Nanobody swaps against an Escherichia coli protein disulfide oxidoreductase

A phenylalanine on a helix formed the hub of this site on an Escherichia coli protein disulfide oxidoreductase, with charged residues and two loop tryptophans around it. None of the structures or effects described here was tested in the lab; all were model predictions.

Target sequence: RPLNKTKGCLIANFATVPTVTLASISEERPVLLYFWASWCGICRFTTPDVARLQSEGESVMTIALRSGNDGEVSRWLSRKRVTFPVVNDSGGEISRNWEISVTPTLVVVSKGQVVTTTSGWTSYWGMKLRLWRAAMF

Starting nanobody: QVQLQESGGGLVQPGGSLRLSCAASGSIFRFFVLGWYRQAPGKQRELVAAILIDGRTDYADSVKGRFTISRDNAKNTVYLQMNSLKPEDTAVYYCTAEDGYRPPEYWGQGTQVTVSS

Computed backbone of the complex, before any changes:
């Protein structure tokens, strides 16, 4: 079958995802949840690395914490040349429910279970290793 | 506590070059991101360039290819090499430091760069 043109992320609409379940999105392979913010200096560098992981086939979902309206978030990502999936958490409610108070924060989920949570700077290879380990166990 | 002091600003003709320096009172090794912002009169402060602790850089589109950020950890100094300057680059330039978790808390006093014929 031809490659799916929607592989990666093509959604310009950053509306809140109302019914995402961890088990559903992480059943076949680990999912990297990436909490980021436009005001976060480390995120300027982590965001391209997460986009690279996704372009290489890793499952990624990201949450934009208090980074403005959909237009502002879209412009920030466009400057970074990034198209990964984004849920816009402009009010911070999703991040609070996840107890996320620091960006960047990376949560690896496998089969509905949080395997690891890492806050602060993490390299591309650090993220790749965490995803690999979650897939093995 | 860190204090940042910019130097190297001044008046320059279009097409000219300047090198800004930012000296830190204290080690800059603990800052993951160092940056340069600028603010022209009547405009909002905007990022010009940022450098990550591992040496990767990010630039505003308006300066990409003309400006180069670098850091010298031994001299506790951050540099901004500005080439092919345009009148639109006229602004006060600020050095910044981030310890990794929050918006930049440490800002220099600023240095004026004026590009005019």
């Amino acid at each position: 079958r031809p490659l799916n043109k929607t592989k990666g992320c093509l959604i310009a609409n950053f509306a809140t995802v109302p019914t995402v379940t961890l088990a559903s999105i992480s059943e076949e392979r680990p999912v990297l949840l990436y909490f980021w913010a436009s005001w976060c200096g480390i995120c300027r560098f982590t965001t391209p690395d997460v986009a690279r992981l996704q372009s290489e086939g890793e499952s990624v979902m990201t949450i934009a914490l208090r980074s403005g309206n959909d237009g502002e978030v879209s412009r920030w990502l466009s400057r970074k040349r990034v198209t990964f999936p984004v849920v816009n958490d402009s009010g911070g409610e999703i991040s609070r429910n996840w107890e996320i108070s620091v960006t960047p924060t990376l949560v690896v989920v496998s089969k509905g279970q949080v395997v690891t949570t890492t806050s602060g700077w993490t390299s591309y290879w650090g993220m790749k290793l965490r995803l690999w380990r979650a897939a093995m166990f | 506590q860190v204090q940042l002091q910019e130097s190297g600003g001044g008046l320059v003709q279009p097409g000219g070059s300047l090198r800004l320096s930012c000296a830190a009172s204290g080690s800059i090794f603990r800052f993951f991101v160092l940056g340069w912002y600028r603010q022209a009169p009547g405009k909002q402060r905007e990022l010009v360039a940022a450098i990550l602790i591992d040496g990767r850089t990010d630039y505003a589109d308006s300066v990409k290819g003309r400006f180069t950020i670098s850091r010298d950890n031994a001299k506790n100094t951050v540099y901004l090499q500005m080439n092919s300057l345009k009148p639109e680059d006229t602004a006060v330039y600020y050095c910044t430091a981030e310890d990794g978790y929050r918006p930049p808390e440490y800002w220099g006093q600023g240095t004026q760069v004026t590009v005019s014929s």

Numbering ran sequentially along each chain, not by an antibody scheme. Each mutant was made from the running best, and swaps and the residues they replaced always belonged to the binder.

The first mutant was F29S/Y101R/E105D. In CDR3, Tyr101 had rested on target Val102, while Glu105 and CDR1's Phe29 had no lasting contact. Predicted binding got worse, and the swaps were dropped. No reliable pose emerged, so the loss could not be traced to a particular contact.

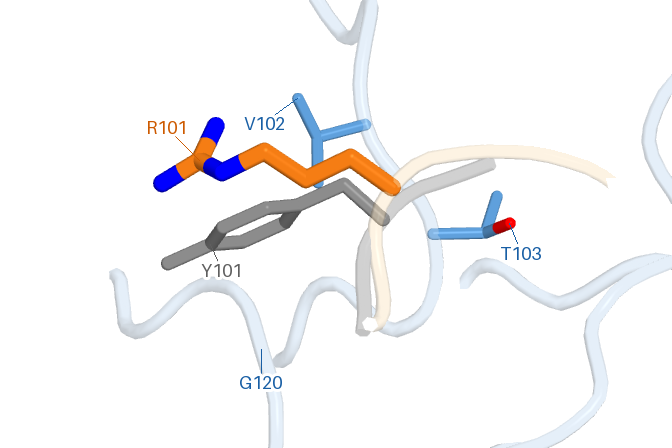
Y101R near target Val102, Thr103 and Gly120, overlaid on the earlier pose, with the old side chain gray, the new one orange and the target blue. Only one of the repeated predictions is pictured each time, with dashes for its possible hydrogen bonds; the discussion ignores those that don't recur across predictions.

In D58W/E98S/P103M, CDR2's Asp58 had formed salt bridges with target Arg44 and Lys80 and touched Phe45. In CDR3, Glu98 had hydrogen-bonded to the backbone of target Gly41, and Pro103 had leaned on target Trp39. With these swaps, modelled binding weakened sharply. The pose was uncertain, but trading an acid for a bulky neutral ring beside two positive charges was a plausible cause.

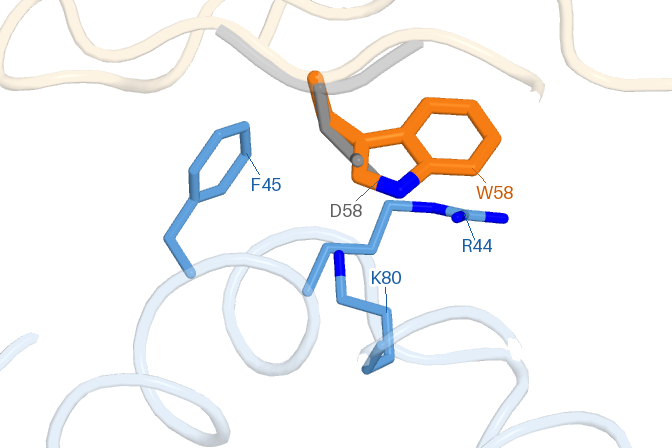
D58W with target Arg44, Phe45 and Lys80, overlaid on the earlier pose.

F29S/Y101R again replaced the noncontacting Phe29 and the Tyr101 that lay against target Val102. With the pair in place, predicted binding was weaker than for the running best. The binder again lacked a dependable pose, so E105D had not been needed for the earlier loss.

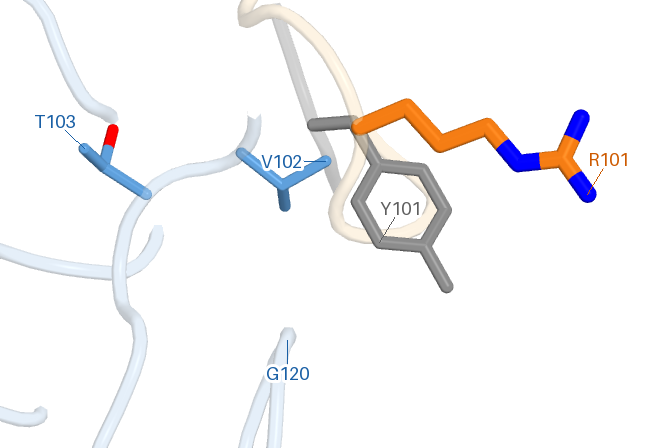
Y101R with target Val102, Thr103 and Gly120.

L52T/D58L/Y101A changed CDR2's Leu52, which had sat against target Phe45 and Trp121, along with the salt-bridging Asp58 and the Tyr101 beside target Val102. Against the running best, the mutant was computed to be far worse. Its placement was unresolved. Leucine could not pair with target Arg44 or Lys80, though the other swaps may also have cost packing.

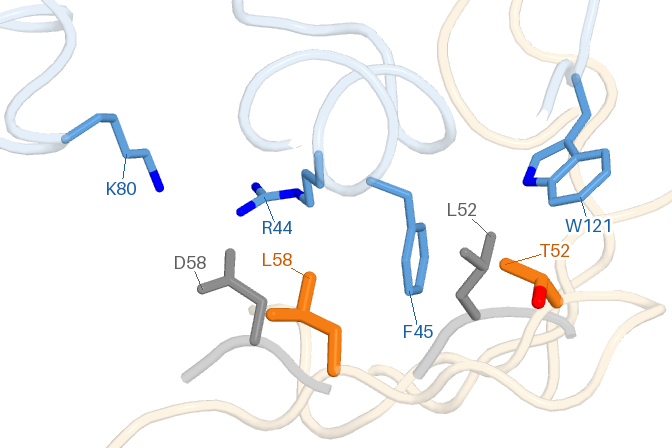
D58L and L52T with target Arg44, Phe45, Lys80 and Trp121.

In R56M/P103L, CDR2's Arg56 had lain along target Phe45 and formed a salt bridge with Asp49, while Pro103 had touched target Trp39. The predicted binding call was a large loss, with no trustworthy pose. Methionine kept a long greasy chain but no charge, and leucine gave up proline's restraint on the loop; either could have mattered.

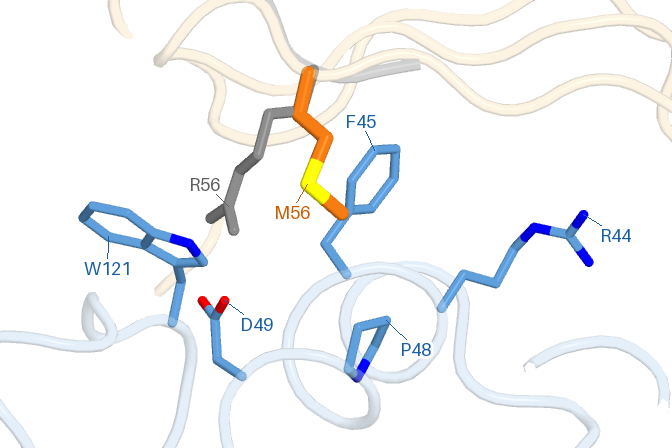
R56M with target Arg44, Phe45, Pro48, Asp49 and Trp121.

A50L/D58M/E98Y replaced CDR2's Ala50, which had nestled against target Phe45, as well as Asp58, partner of target Arg44 and Lys80, and Glu98, partner of target Gly41. For this combination, expected binding got much worse. No pose could be settled on. Crowding at Phe45 and the removal of two acids were both possible reasons.

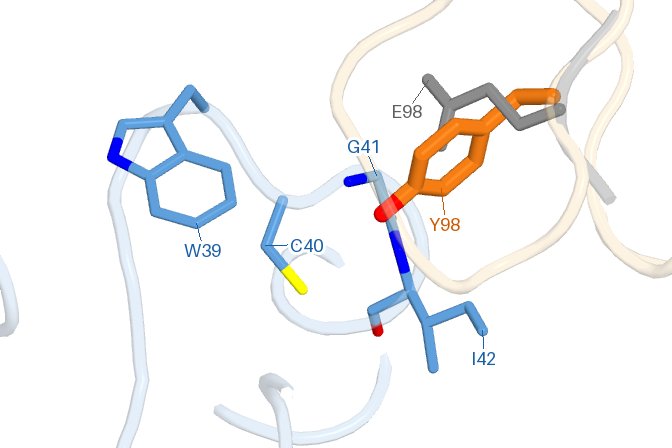
E98Y with target Trp39, Cys40, Gly41 and Ile42, overlaid on the earlier pose.

In F29S/L34M/L52A, only Leu52 had made steady contact, with target Phe45 and Trp121; Phe29 and Leu34 in CDR1 had made none. With these swaps, predicted binding improved greatly, and the mutant became the running best. Ala52 still met both rings, and binder Ile53 now reached Trp121 too. The smaller side chain may have let CDR2 settle closer. Ser29 and Met34 stayed out of contact, but indirect contributions from them could not be excluded.

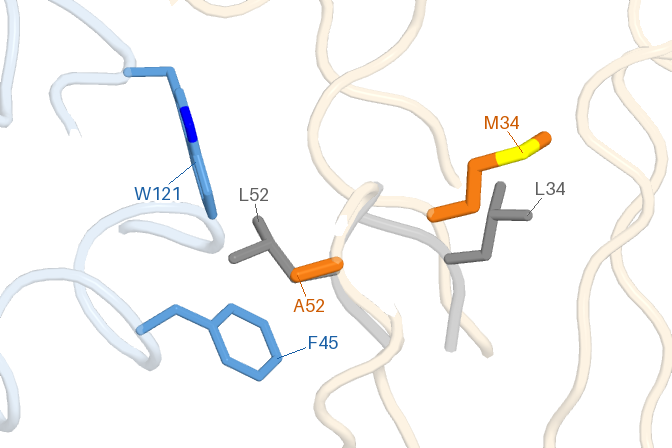
L52A and L34M with target Phe45 and Trp121.

D54N/R56Q altered CDR2's Asp54, which in the new running best touched target Trp121, and Arg56, which lay on target Phe45, hydrogen-bonded to its backbone and paired with Asp49. With both in place, modelled binding was far weaker than for the running best. Asn54 kept its contact and Gln56 still touched Phe45, but the hydrogen bond and salt bridge were gone. Glutamine probably lacked the reach and charge this spot called for.

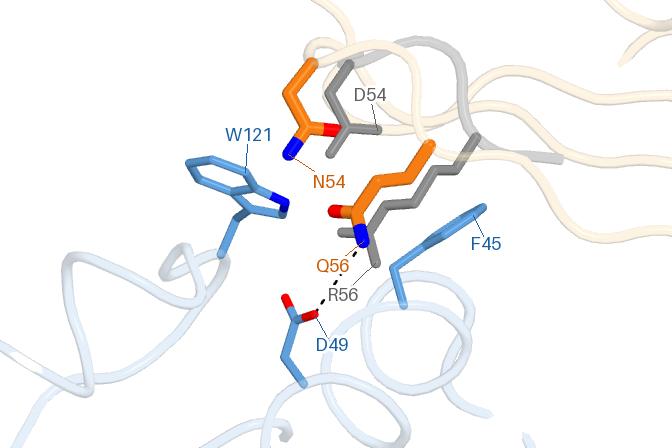
R56Q and D54N with target Phe45, Asp49 and Trp121.

A52V/D58M changed Ala52, against target Phe45 and Trp121, and Asp58, against target Arg44, Lys80 and Phe45. Relative to the running best, the prediction was much worse, and no credible pose was found. Branched valine may have crowded the rings, but the missing salt bridges could equally have explained the result.

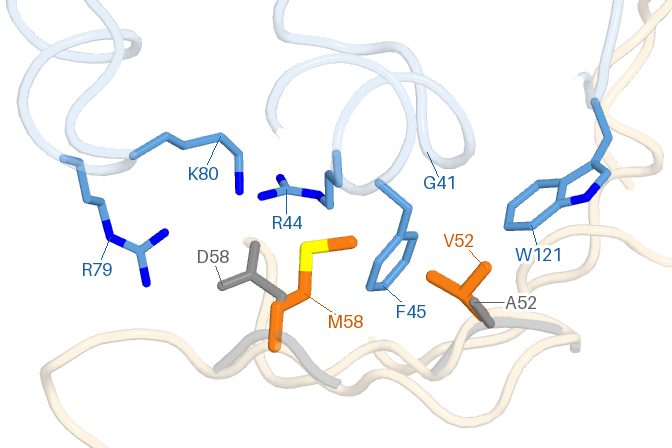
D58M and A52V with target Gly41, Arg44, Phe45, Arg79, Lys80 and Trp121, overlaid on the earlier pose.

In D54N/P103H, Asp54 had touched target Trp121, and Pro103 by then only grazed target Val102. The computed binding call was a loss. Asn54 stayed on Trp121, while His103 found no stable partner, and the contacts explained little. Since D54N/R56Q had fared worse still, the comparison suggested that R56Q had done damage of its own.

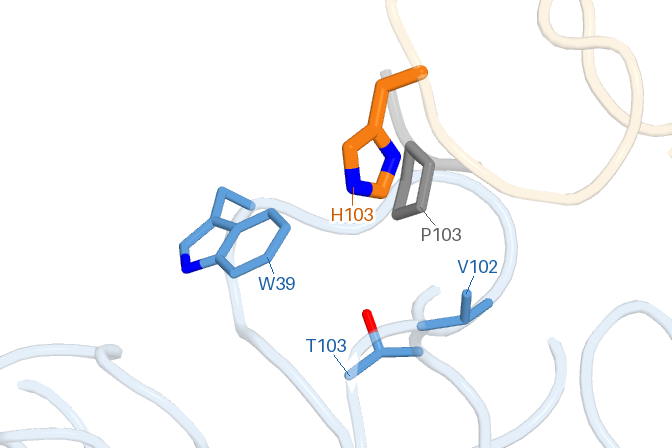
P103H with target Trp39, Val102 and Thr103.

M34L/A52L/D99S restored two starting leucines and changed Asp99 in CDR3. Of the old residues, only Ala52 had held onto the target, at Phe45 and Trp121. Here, predicted binding got far worse, leaving no dependable pose. That fitted a preference for a small residue at 52 and suggested Ser29 alone had not produced the earlier gain, although D99S clouded both readings.

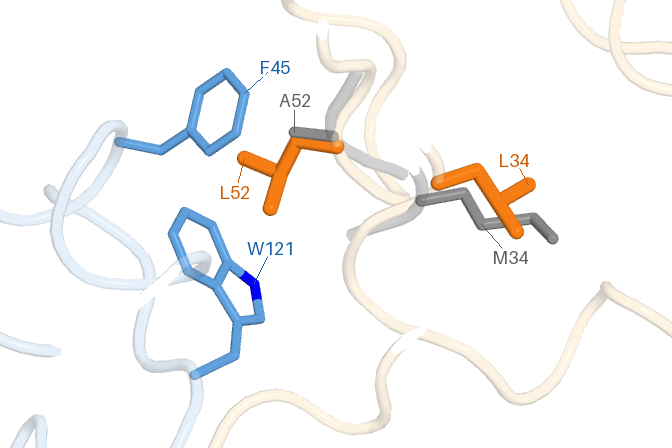
A52L and M34L with target Phe45 and Trp121.

R56N/D58I replaced both Arg56, paired with target Asp49, and Asp58, paired with target Arg44 and Lys80; each had also touched Phe45. With this pair, expected binding weakened greatly. The model could not place the binder with confidence, plausibly because neither new side chain could answer the charges around Phe45.

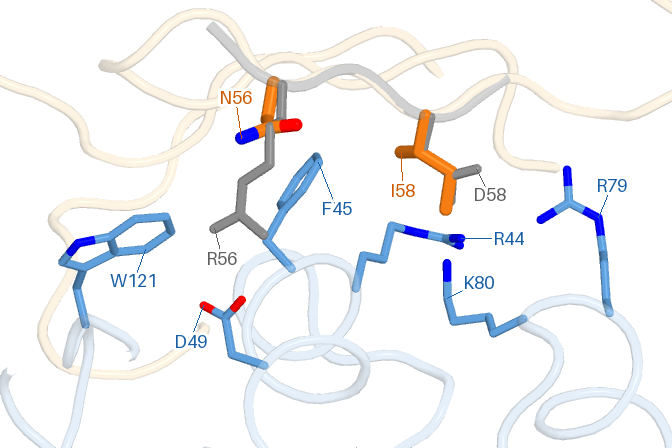
D58I and R56N with target Arg44, Phe45, Asp49, Arg79, Lys80 and Trp121, overlaid on the earlier pose.

In R56I/G100L, Arg56 had engaged target Phe45 and Asp49, and CDR3's Gly100 had brushed target Ile42, Ser119, Gly120 and Trp121. With these in place, computed binding was far weaker than for the running best. No firm pose resulted. Losing the arginine had accompanied large losses before, so little could be concluded about leucine at 100.

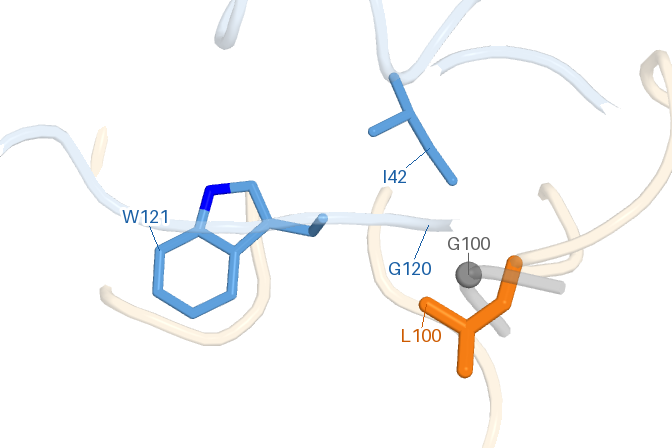
G100L with target Ile42, Gly120 and Trp121.

T57I/D58I/E98T changed CDR2's Thr57, which had only skimmed target Phe45, the salt-bridging Asp58, and Glu98, which lay against target Gly41 and Ile42 and bonded to the Gly41 backbone. Set against the running best, it was predicted to be far worse. The pose was unreliable. Isoleucine could not form Asp58's salt bridges, and threonine was probably too short to stand in for Glu98.

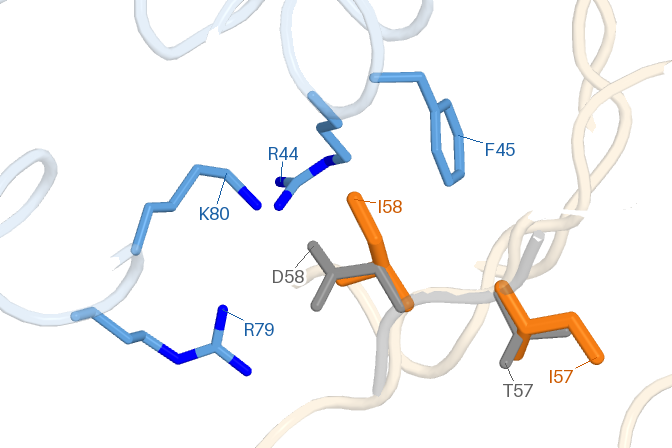
D58I and T57I with target Arg44, Phe45, Arg79 and Lys80, overlaid on the earlier pose.

In G100N/Y101R, Gly100 had lightly touched target Ile42 and Ser119 through Trp121, and Tyr101 now only brushed target Val102. The predicted binding call was a gain, and this became the running best. Asn100 settled on target Gly120 and hydrogen-bonded to the Trp121 backbone, while Arg101 had no persistent contact. The new bond was the likelier cause, though neither swap was isolated. Y101R had appeared in two losing mutants, so its effect may have depended on its surroundings.

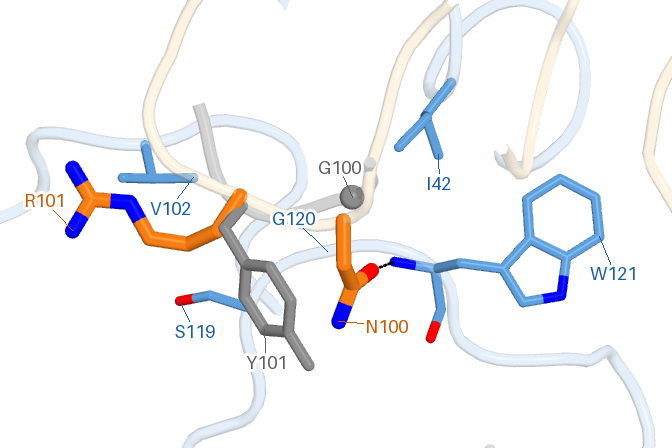
G100N and Y101R with target Ile42, Val102, Ser119, Gly120 and Trp121.

N100K/R102V replaced Asn100, which had met target Gly120 and the Trp121 backbone, and CDR3's Arg102, which had no steady partner. When it came to this pair, modelled binding got better, and both swaps were kept. Lys100 lay against target Gly120 and Trp121, with a main-chain hydrogen bond to the latter. The binder's new Val102 tucked against target Trp39 and Cys40 and bonded backbone to backbone with Thr103, while binder Pro103 packed on the target's own Val102. Lysine's long aliphatic stem and the compact valine probably suited these largely nonpolar loops.

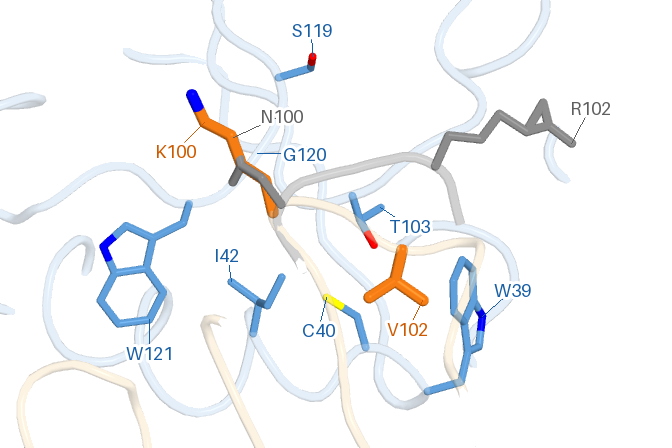
N100K and R102V with target Trp39, Cys40, Ile42, Thr103, Ser119, Gly120 and Trp121.

That mutant was the best overall, with a confidently modelled interface and far better predicted binding than the start. It carried F29S/L34M/L52A/G100K/Y101R/R102V. In its model, binder Arg101 also touched target Val102 and hydrogen-bonded to Ser119.

Final nanobody: QVQLQESGGGLVQPGGSLRLSCAASGSISRFFVMGWYRQAPGKQRELVAAIAIDGRTDYADSVKGRFTISRDNAKNTVYLQMNSLKPEDTAVYYCTAEDKRVPPEYWGQGTQVTVSS

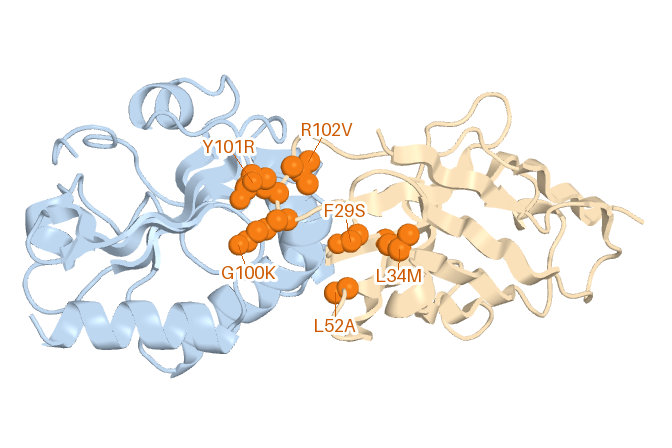
The final complex, with the target pale blue, the binder pale orange and side chains that differed from the start as orange spheres.

The predictions favored a close nonpolar fit around target Phe45 and Trp121, supplied by binder Val33, Ala50 and Ala52, with Phe32, Ile53 and Asp54 also meeting the tryptophan. Around that core they favored complementary charges: arginine at binder 56 for target Asp49, and aspartate at 58 for target Arg44 and Lys80. In CDR3 they favored Glu98 against the backbone of target Gly41 and Ile42, a residue at 100 that could pack on target Gly120 and bond to the Trp121 backbone, and a compact hydrophobe at 102 against target Trp39 and Cys40, followed by Pro103. The changes to avoid were neutral residues at 56 or 58, added bulk at 50 or 52, and replacements of Glu98 or Pro103, although each had been tried only alongside other swaps.